The target is a class I SAM-dependent methyltransferase from Alphaproteobacteria.

Target sequence: MDKHSPPGADYTVQRRVAGYHDFRMDGMTDLVLRAQGKSVFDIGCNRGMVGFEFACNGATTVHGCDNYEPGILAAREVFADLRKVDSRFEIVDLTGGAPALKVFGARKYDITLCLATYHKLKRIMEPADLSALMQHFGKATKGYFAWRGTSDKPDENEQELYALDVDLGFVGLQRIHTSHISVELGVAAIWCRP

Starting binder: MSVIERIVAAAGAPPSEADRLRAQLAAVLLIEGLDDPSDPEARRLVRRQLRVRYGQLASDEDLDEFVRWYAEEVILPRRQ

Here is the predicted structure of the unmutated complex.
Amino acid sequence: MDKHSPPGADYTVQRRVAGYHDFRMDGMTDLVLRAQGKSVFDIGCNRGMVGFEFACNGATTVHGCDNYEPGILAAREVFADLRKVDSRFEIVDLTGGAPALKVFGARKYDITLCLATYHKLKRIMEPADLSALMQHFGKATKGYFAWRGTSDKPDENEQELYALDVDLGFVGLQRIHTSHISVELGVAAIWCRP
Amino acid sequence: MSVIERIVAAAGAPPSEADRLRAQLAAVLLIEGLDDPSDPEARRLVRRQLRVRYGQLASDEDLDEFVRWYAEEVILPRRQ
Repeated sequence: MDKHSPPGADYTVQRRVAGYHDFRMDGMTDLVLRAQGKSVFDIGCNRGMVGFEFACNGATTVHGCDNYEPGILAAREVFADLRKVDSRFEIVDLTGGAPALKVFGARKYDITLCLATYHKLKRIMEPADLSALMQHFGKATKGYFAWRGTSDKPDENEQELYALDVDLGFVGLQRIHTSHISVELGVAAIWCRP
Repeated sequence: MSVIERIVAAAGAPPSEADRLRAQLAAVLLIEGLDDPSDPEARRLVRRQLRVRYGQLASDEDLDEFVRWYAEEVILPRRQ
């Protein structure tokens, strides 16, 4: 099977063999167990693989955004069969900030996910714009905000964690968990709204 | 080898992922209220999910095997 094949191969069992599924769910086990009846927003959702795990564990709303069009189209195709899940996947360039998210309306979500995405935004957004964007997502979070870095470089993960502590703290979220996913896999953290 | 184990192997995954795939497919059916294993919609949904999510084309025999597993291991225990 070609490595760049249609959606099934990209976020399927093949990625799980390579450890990608374990990475993507590392640090998320407790949130997945809390998915029943919850609404989820996945920032940088790609093909919707993490959102699918949440839906399989009882989430009733799964929304997501990504600038990768083939990923969004794949996510829509997978979730089209899940008619009892309120699903919405939109192609969004997050460098446009909160205005780029108007298609989702003013709704809030029980769980917000920012997995392997913050680092990419940091490279292409001015710090103040990234802060405003994270505060926007934090305001839209009713329960839990989860982040996972993609670097095994402690200084980068520490800087991102600190920046998120500031931005999410400003909008009322408190960090309740930090896990070091093996030496080479990075750091994950969870904030909650008290 | 069951259909699920064959699909897992064809995707290059270890055999231990078979239980997770079964659970995911069962969850999809339960979410959609397809608790009658004889409902043709259950077969259609499993076939499509295997194609879209896993890149696999399931035969009618493959689907019969999965639906039997679903009936015996998921639905029957829930009715007790």

All structures and binding outcomes described here come from computational prediction, not from measurement.

Trial 1 applies p.Gly12Phe/p.Gln24Phe to the starting binder, the initial template. Binder Gly12, in a loop, grazes target Val17, while Gln24 in helix 2 lies against target Phe52 and Cys56 and hydrogen-bonds to Glu53. The pair is predicted to impair binding severely. No reliable placement emerges. Phenylalanine cannot donate the hydrogen bond, and a ring replacing glycine may also strain the loop.

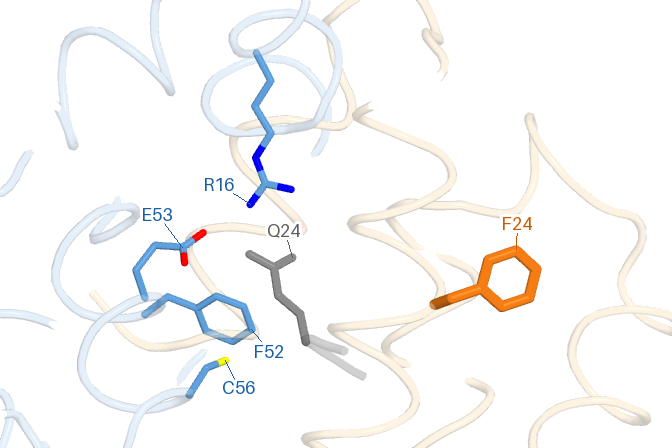
p.Gln24Phe overlaid on the template pose, with the old side chain gray, the new one orange, and target Arg16, Phe52, Glu53 and Cys56 blue. These views use one predicted model apiece and draw its polar contacts as dashes; the text goes by what most predictions agree on, which may be fewer bonds.

Trial 2 introduces p.Pro14His/p.Arg48Asp. Loop residue Pro14 has no lasting target contact, whereas Arg48 in helix 3 forms salt bridges with target Glu77 and Asp81 and a hydrogen bond to the Glu77 backbone. The variant ranks far worse, and its position is uncertain. Aspartate facing these carboxylates would plausibly turn attraction into repulsion, although His14 may contribute.

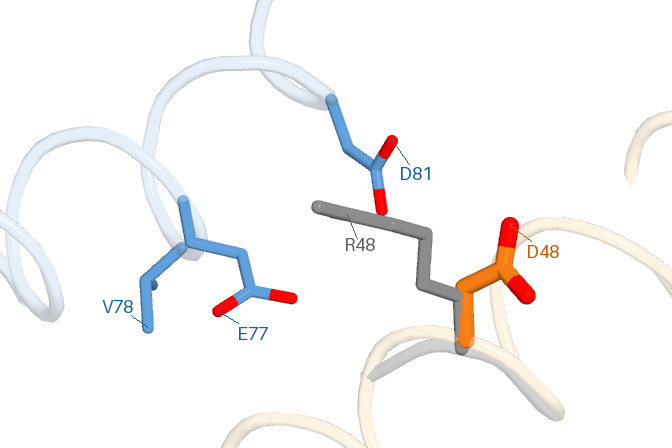
p.Arg48Asp overlaid on the template pose near target Glu77, Val78 and Asp81.

Trial 3 combines p.Ala11Arg/p.Gln24Arg. Ala11 in helix 1 rests on target Val13, and Gln24 supplies the hydrogen bond to target Glu53. This design comes out behind in the prediction, with no dependable binding mode. Arginine could in principle pair with Glu53, but may be too long for either site.

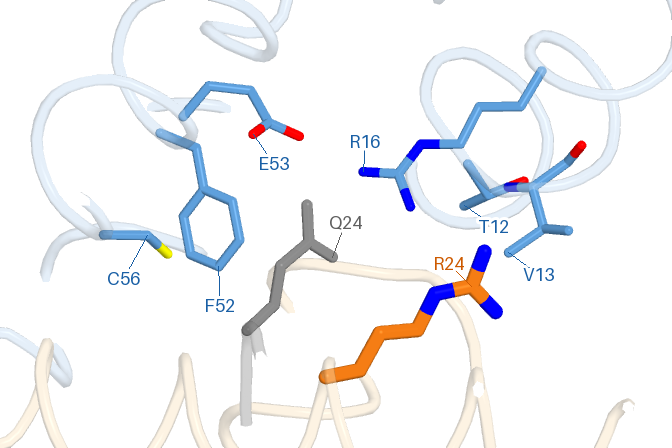
p.Gln24Arg overlaid on the template pose beside target Arg16, Phe52, Glu53 and Cys56.

In trial 4, p.Ala11Leu/p.Val52Gly alters the alanine touching target Val13 and a helix 3 valine seated against target Glu77 and Val78. The modelled interface deteriorates sharply, leaving the new contacts unresolved. Glycine removes the valine's packing surface and tends to loosen helices, while leucine may crowd position 11.

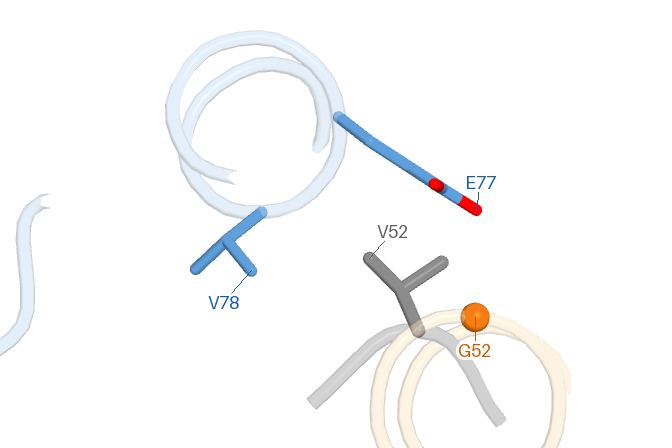
p.Val52Gly with target Glu77 and Val78.

Trial 5 tests p.Gly12Phe/p.Glu32Ile. Gly12 skims target Val17. Glu32 in helix 2 lies along the target loop from Asp81 to Arg83, forms a salt bridge with Arg83, and hydrogen-bonds to the backbone of Arg83 and Lys84. The edits are predicted to destabilize the complex, and the binder's placement becomes unclear. Isoleucine has no polar group to offer that backbone, though Phe12, shared with trial 1, could also be responsible.

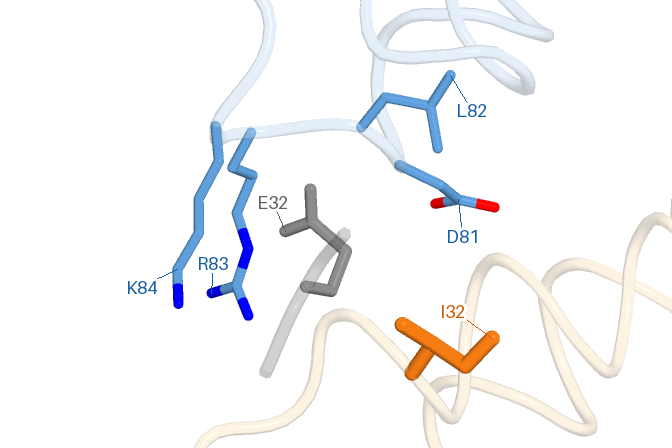
p.Glu32Ile overlaid on the template pose at target Asp81, Leu82, Arg83 and Lys84.

Trial 6, p.Gln24Ala/p.Ile31Arg, changes two helix 2 residues. Gln24 engages target Phe52, Glu53 and Cys56, and Ile31 brushes target Ala55, Cys56, Lys84 and Val85. The result ranks much worse and lacks a trustworthy pose. Alanine gives up the hydrogen bond and probably much of the packing, while arginine may be ill suited to a largely nonpolar patch bordered by lysine.

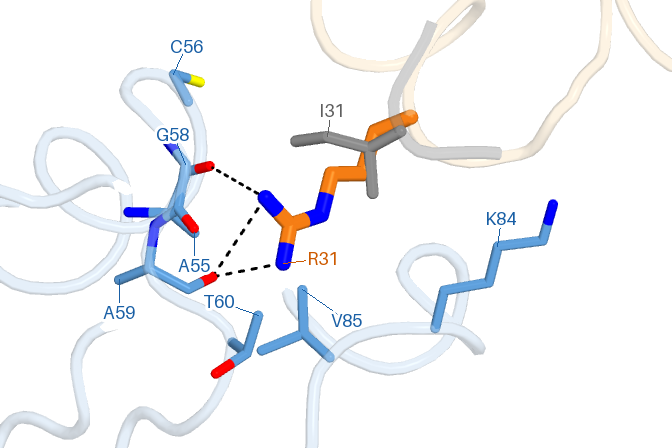
p.Ile31Arg near target Ala55, Cys56, Gly58, Lys84 and Val85.

Trial 7 makes p.Glu32Lys/p.Arg53Ser. Glu32 holds the target loop at Arg83 and Lys84. Arg53 in helix 3 leans on target Phe52 and Val78, close to the like-charged Arg16. A large impairment of binding is predicted, with no settled arrangement of the chains. Lys32 would bring positive charge to a basic loop, and serine is probably too short to replace the packing of Arg53.

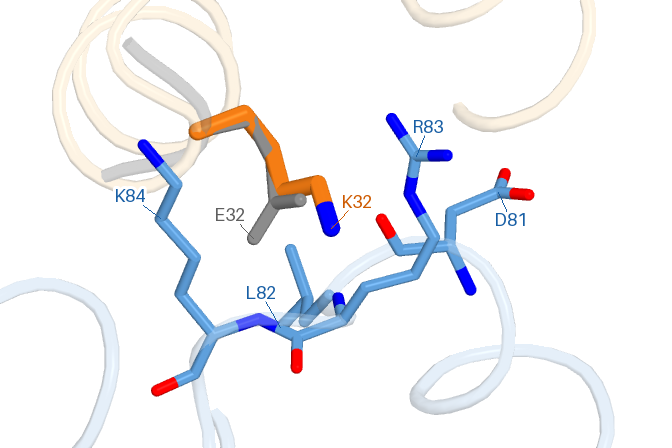
p.Glu32Lys overlaid on the template pose against target Asp81, Leu82, Arg83 and Lys84.

The edits in trial 8 are p.Glu17Lys/p.Leu45Met. Glu17 in helix 2 makes no persistent target contact, and Leu45 in helix 3 abuts target Asp81. The variant falls far behind in the prediction and cannot be placed with confidence. The template's contacts do not readily explain so large a change, though the charge reversal or the more flexible methionine could matter.

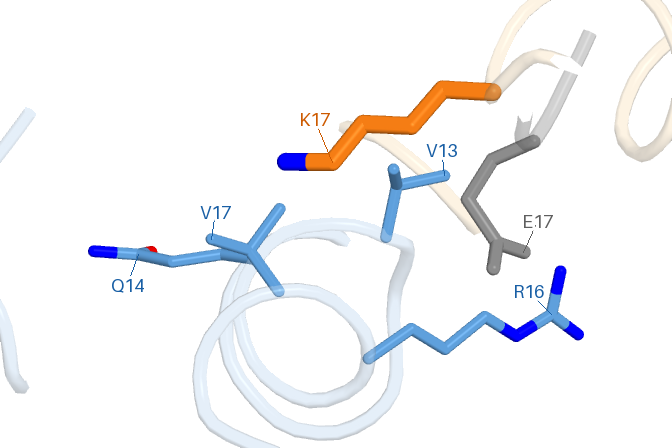
p.Glu17Lys overlaid on the template pose near target Val13, Gln14, Arg16 and Val17.

Trial 9 pairs p.Gln24Asn/p.Glu32Phe, replacing the side chains that hydrogen-bond to target Glu53 and to the backbone of Arg83 and Lys84, respectively. The modelled interface deteriorates greatly, and no pose is well supported. Asparagine keeps the amide but may fall short of Glu53, and phenylalanine cannot reproduce the bonds to the loop.

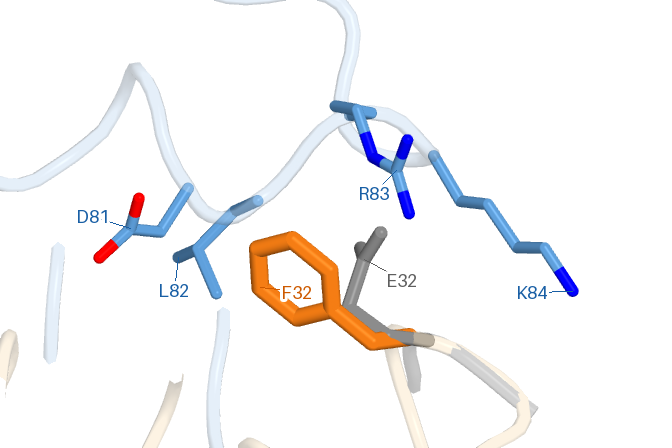
p.Glu32Phe overlaid on the template pose alongside target Asp81, Leu82, Arg83 and Lys84.

Trial 10 introduces p.Leu45Tyr/p.Arg51His into helix 3. Leu45 touches target Asp81, while Arg51 has no consistent partner on the target. The pair is predicted to destabilize the complex strongly, leaving its geometry uncertain. Position 45 may need the particular shape of leucine, and histidine removes positive charge from a helix facing acidic residues.

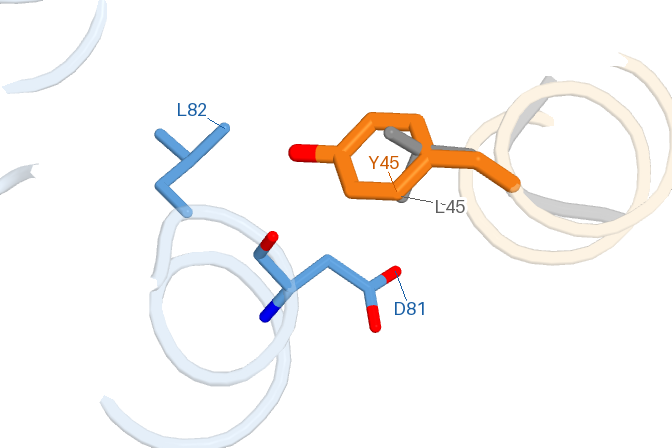
p.Leu45Tyr overlaid on the template pose next to target Asp81 and Leu82.

Trial 11 applies p.Glu32Gln/p.Glu41Asp. Glu32 has its salt bridge to target Arg83 and its bonds to the loop backbone, while Glu41 in helix 3 only grazes Arg83. The variant ranks better and becomes the template. In a shifted pose, Gln32 gives up the salt bridge but keeps the backbone hydrogen bonds and lies against Leu82 and Lys84. Asp41 remains marginal. Binder Arg48 gains packing with Ala80 and binder Gln49 with Phe52, although they lose their hydrogen bonds to the Glu77 backbone and Asp81, respectively. Ala11 leaves target Val13. Backbone hydrogen bonding thus appears more important than negative charge at position 32, but neither edit is tested alone.

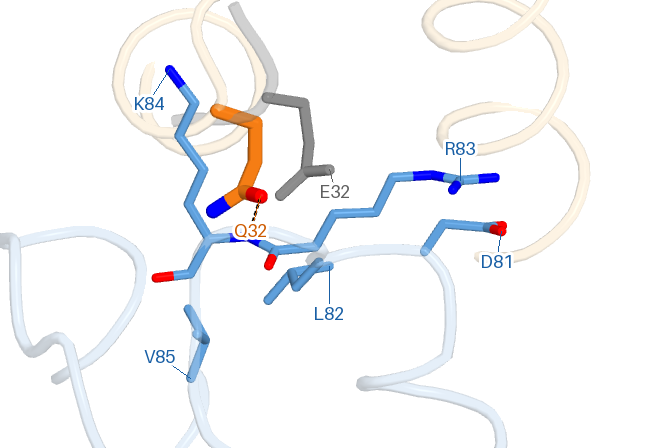
p.Glu32Gln with target Asp81, Leu82, Arg83, Lys84 and Val85.

Trial 12 adds p.Leu30Arg/p.Ile31Val in helix 2. Leu30 has no regular target contact, and Ile31 now lightly touches target Ala55, Cys56, Gly58 and Lys84. The edits are predicted to improve binding substantially, and both are carried into the template. The pose shifts again: Val31 settles against Cys56, Arg30 finds no stable partner, and binder Arg53 moves off target Phe52. The smaller valine may let the helix seat more snugly, although an indirect effect of Arg30 cannot be excluded.

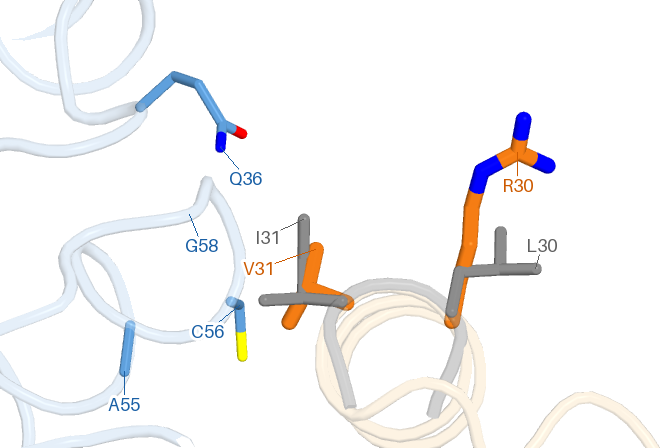
p.Leu30Arg/p.Ile31Val near target Gln36, Ala55, Cys56 and Gly58.

Trial 13 tests p.Arg20Glu/p.Val31Arg, also in helix 2. Arg20 forms a salt bridge with target Glu53, and Val31 rests on target Cys56. The design comes out behind the template in the prediction. Glu20 pairs with target Arg16 but sits near the like-charged Glu53. Arg31 leaves Cys56 to lie on Gly58 and hydrogen-bond to Gln36. As the binder shifts, its Arg44 and Leu45 lose packing with Asp81 and Leu82, respectively. The new polar contacts apparently do not repay the repulsion and lost fit.

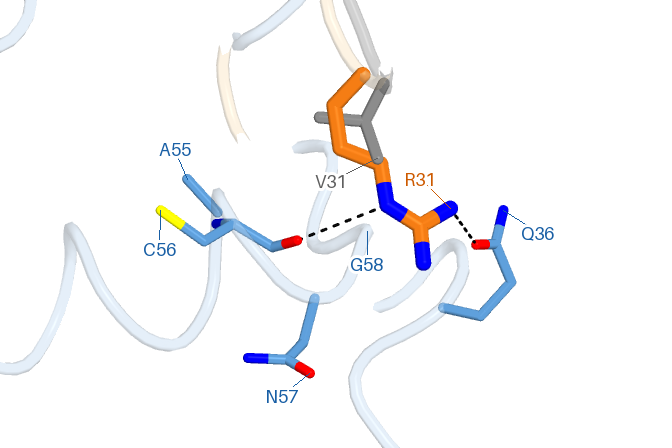
p.Val31Arg with target Gln36, Ala55, Cys56, Asn57 and Gly58.

Trial 14 makes p.Arg44Lys/p.Arg48Gly in helix 3. In the template, Arg44 lies against target Asp81 and pairs with its charge, despite the nearby Arg83. Arg48 bridges to Glu77 and Asp81 and touches Ala80. The variant ranks far worse, without a credible pose. As with aspartate in trial 2, losing the Arg48 salt bridges is a likely cause, and the charge retained by Lys44 is evidently not enough.

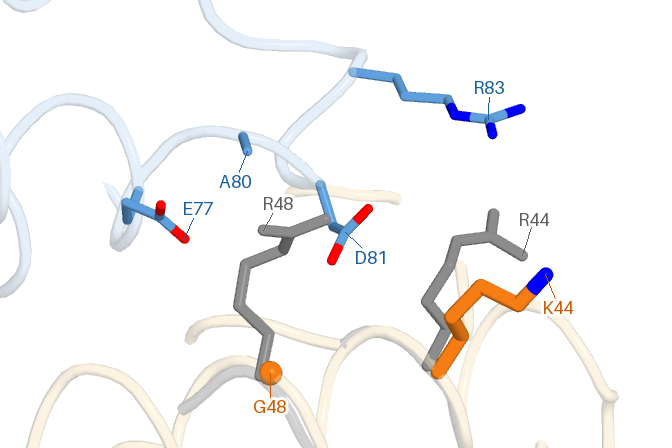
p.Arg44Lys/p.Arg48Gly overlaid on the template pose at target Glu77, Ala80, Asp81 and Arg83.

Trial 15, p.Arg20Lys/p.Arg44Tyr, replaces the arginines paired with target Glu53 and Asp81, respectively. The complex is predicted to be greatly destabilized, and the binder's location is unresolved. Tyrosine cannot form a salt bridge, and lysine may lack the reach and hydrogen-bonding geometry of arginine. Both positions may therefore prefer arginine specifically.

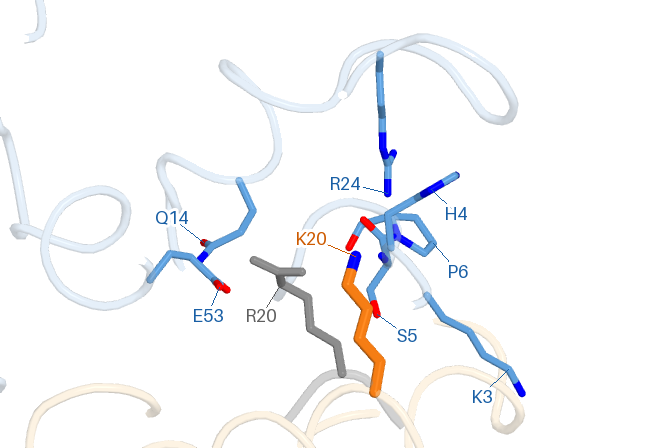
p.Arg20Lys overlaid on the template pose near target Pro6, Gln14, Arg24 and Glu53.

The best design overall is that of trial 12, carrying p.Leu30Arg/p.Ile31Val/p.Glu32Gln/p.Glu41Asp. It ranks far better than the starting binder, and its interface is predicted with confidence.

Final binder: MSVIERIVAAAGAPPSEADRLRAQLAAVLRVQGLDDPSDPDARRLVRRQLRVRYGQLASDEDLDEFVRWYAEEVILPRRQ

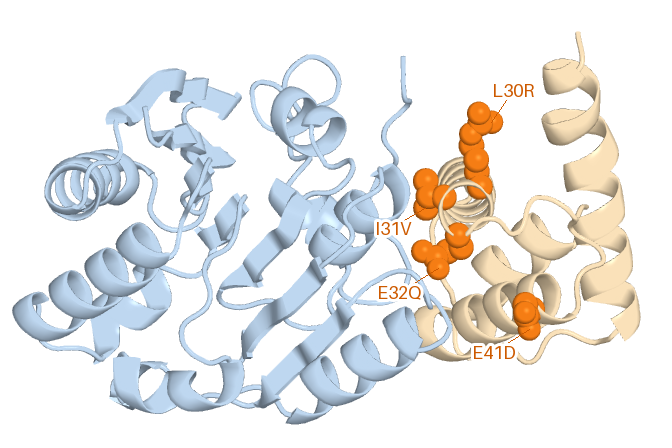
The final complex, with the target pale blue, the binder pale orange, and side chains that differ from the start as orange spheres.

The predictions favor a binder that meets this target with helices 2 and 3, though the paired edits leave each individual preference an inference. On helix 2, they favor Arg20 and Gln24 facing target Glu53, compact nonpolar Val28 and Val31 at the patch formed by Phe52, Cys56 and Leu82, and Gln32 hydrogen-bonding to the backbone of Arg83 and Lys84. On helix 3, Arg44, Arg48 and Arg51 supply positive charge to target Glu77 and Asp81. Binder Leu45 covers Asp81 and Leu82, Gln49 hydrogen-bonds to the Val78 backbone, Val52 lies on Ala74 and Glu77, and the long side chain of Arg53 rests on Met49 and Val78.

The predictions argue against replacing Gln24, Leu45 or the salt-bridging arginines, even with similar residues, and especially against acidic side chains at 20 or 48. They also disfavor arginine at 31, nonpolar or basic residues at 32, bulk at 11 or 12, and shortening the side chains at 52 and 53.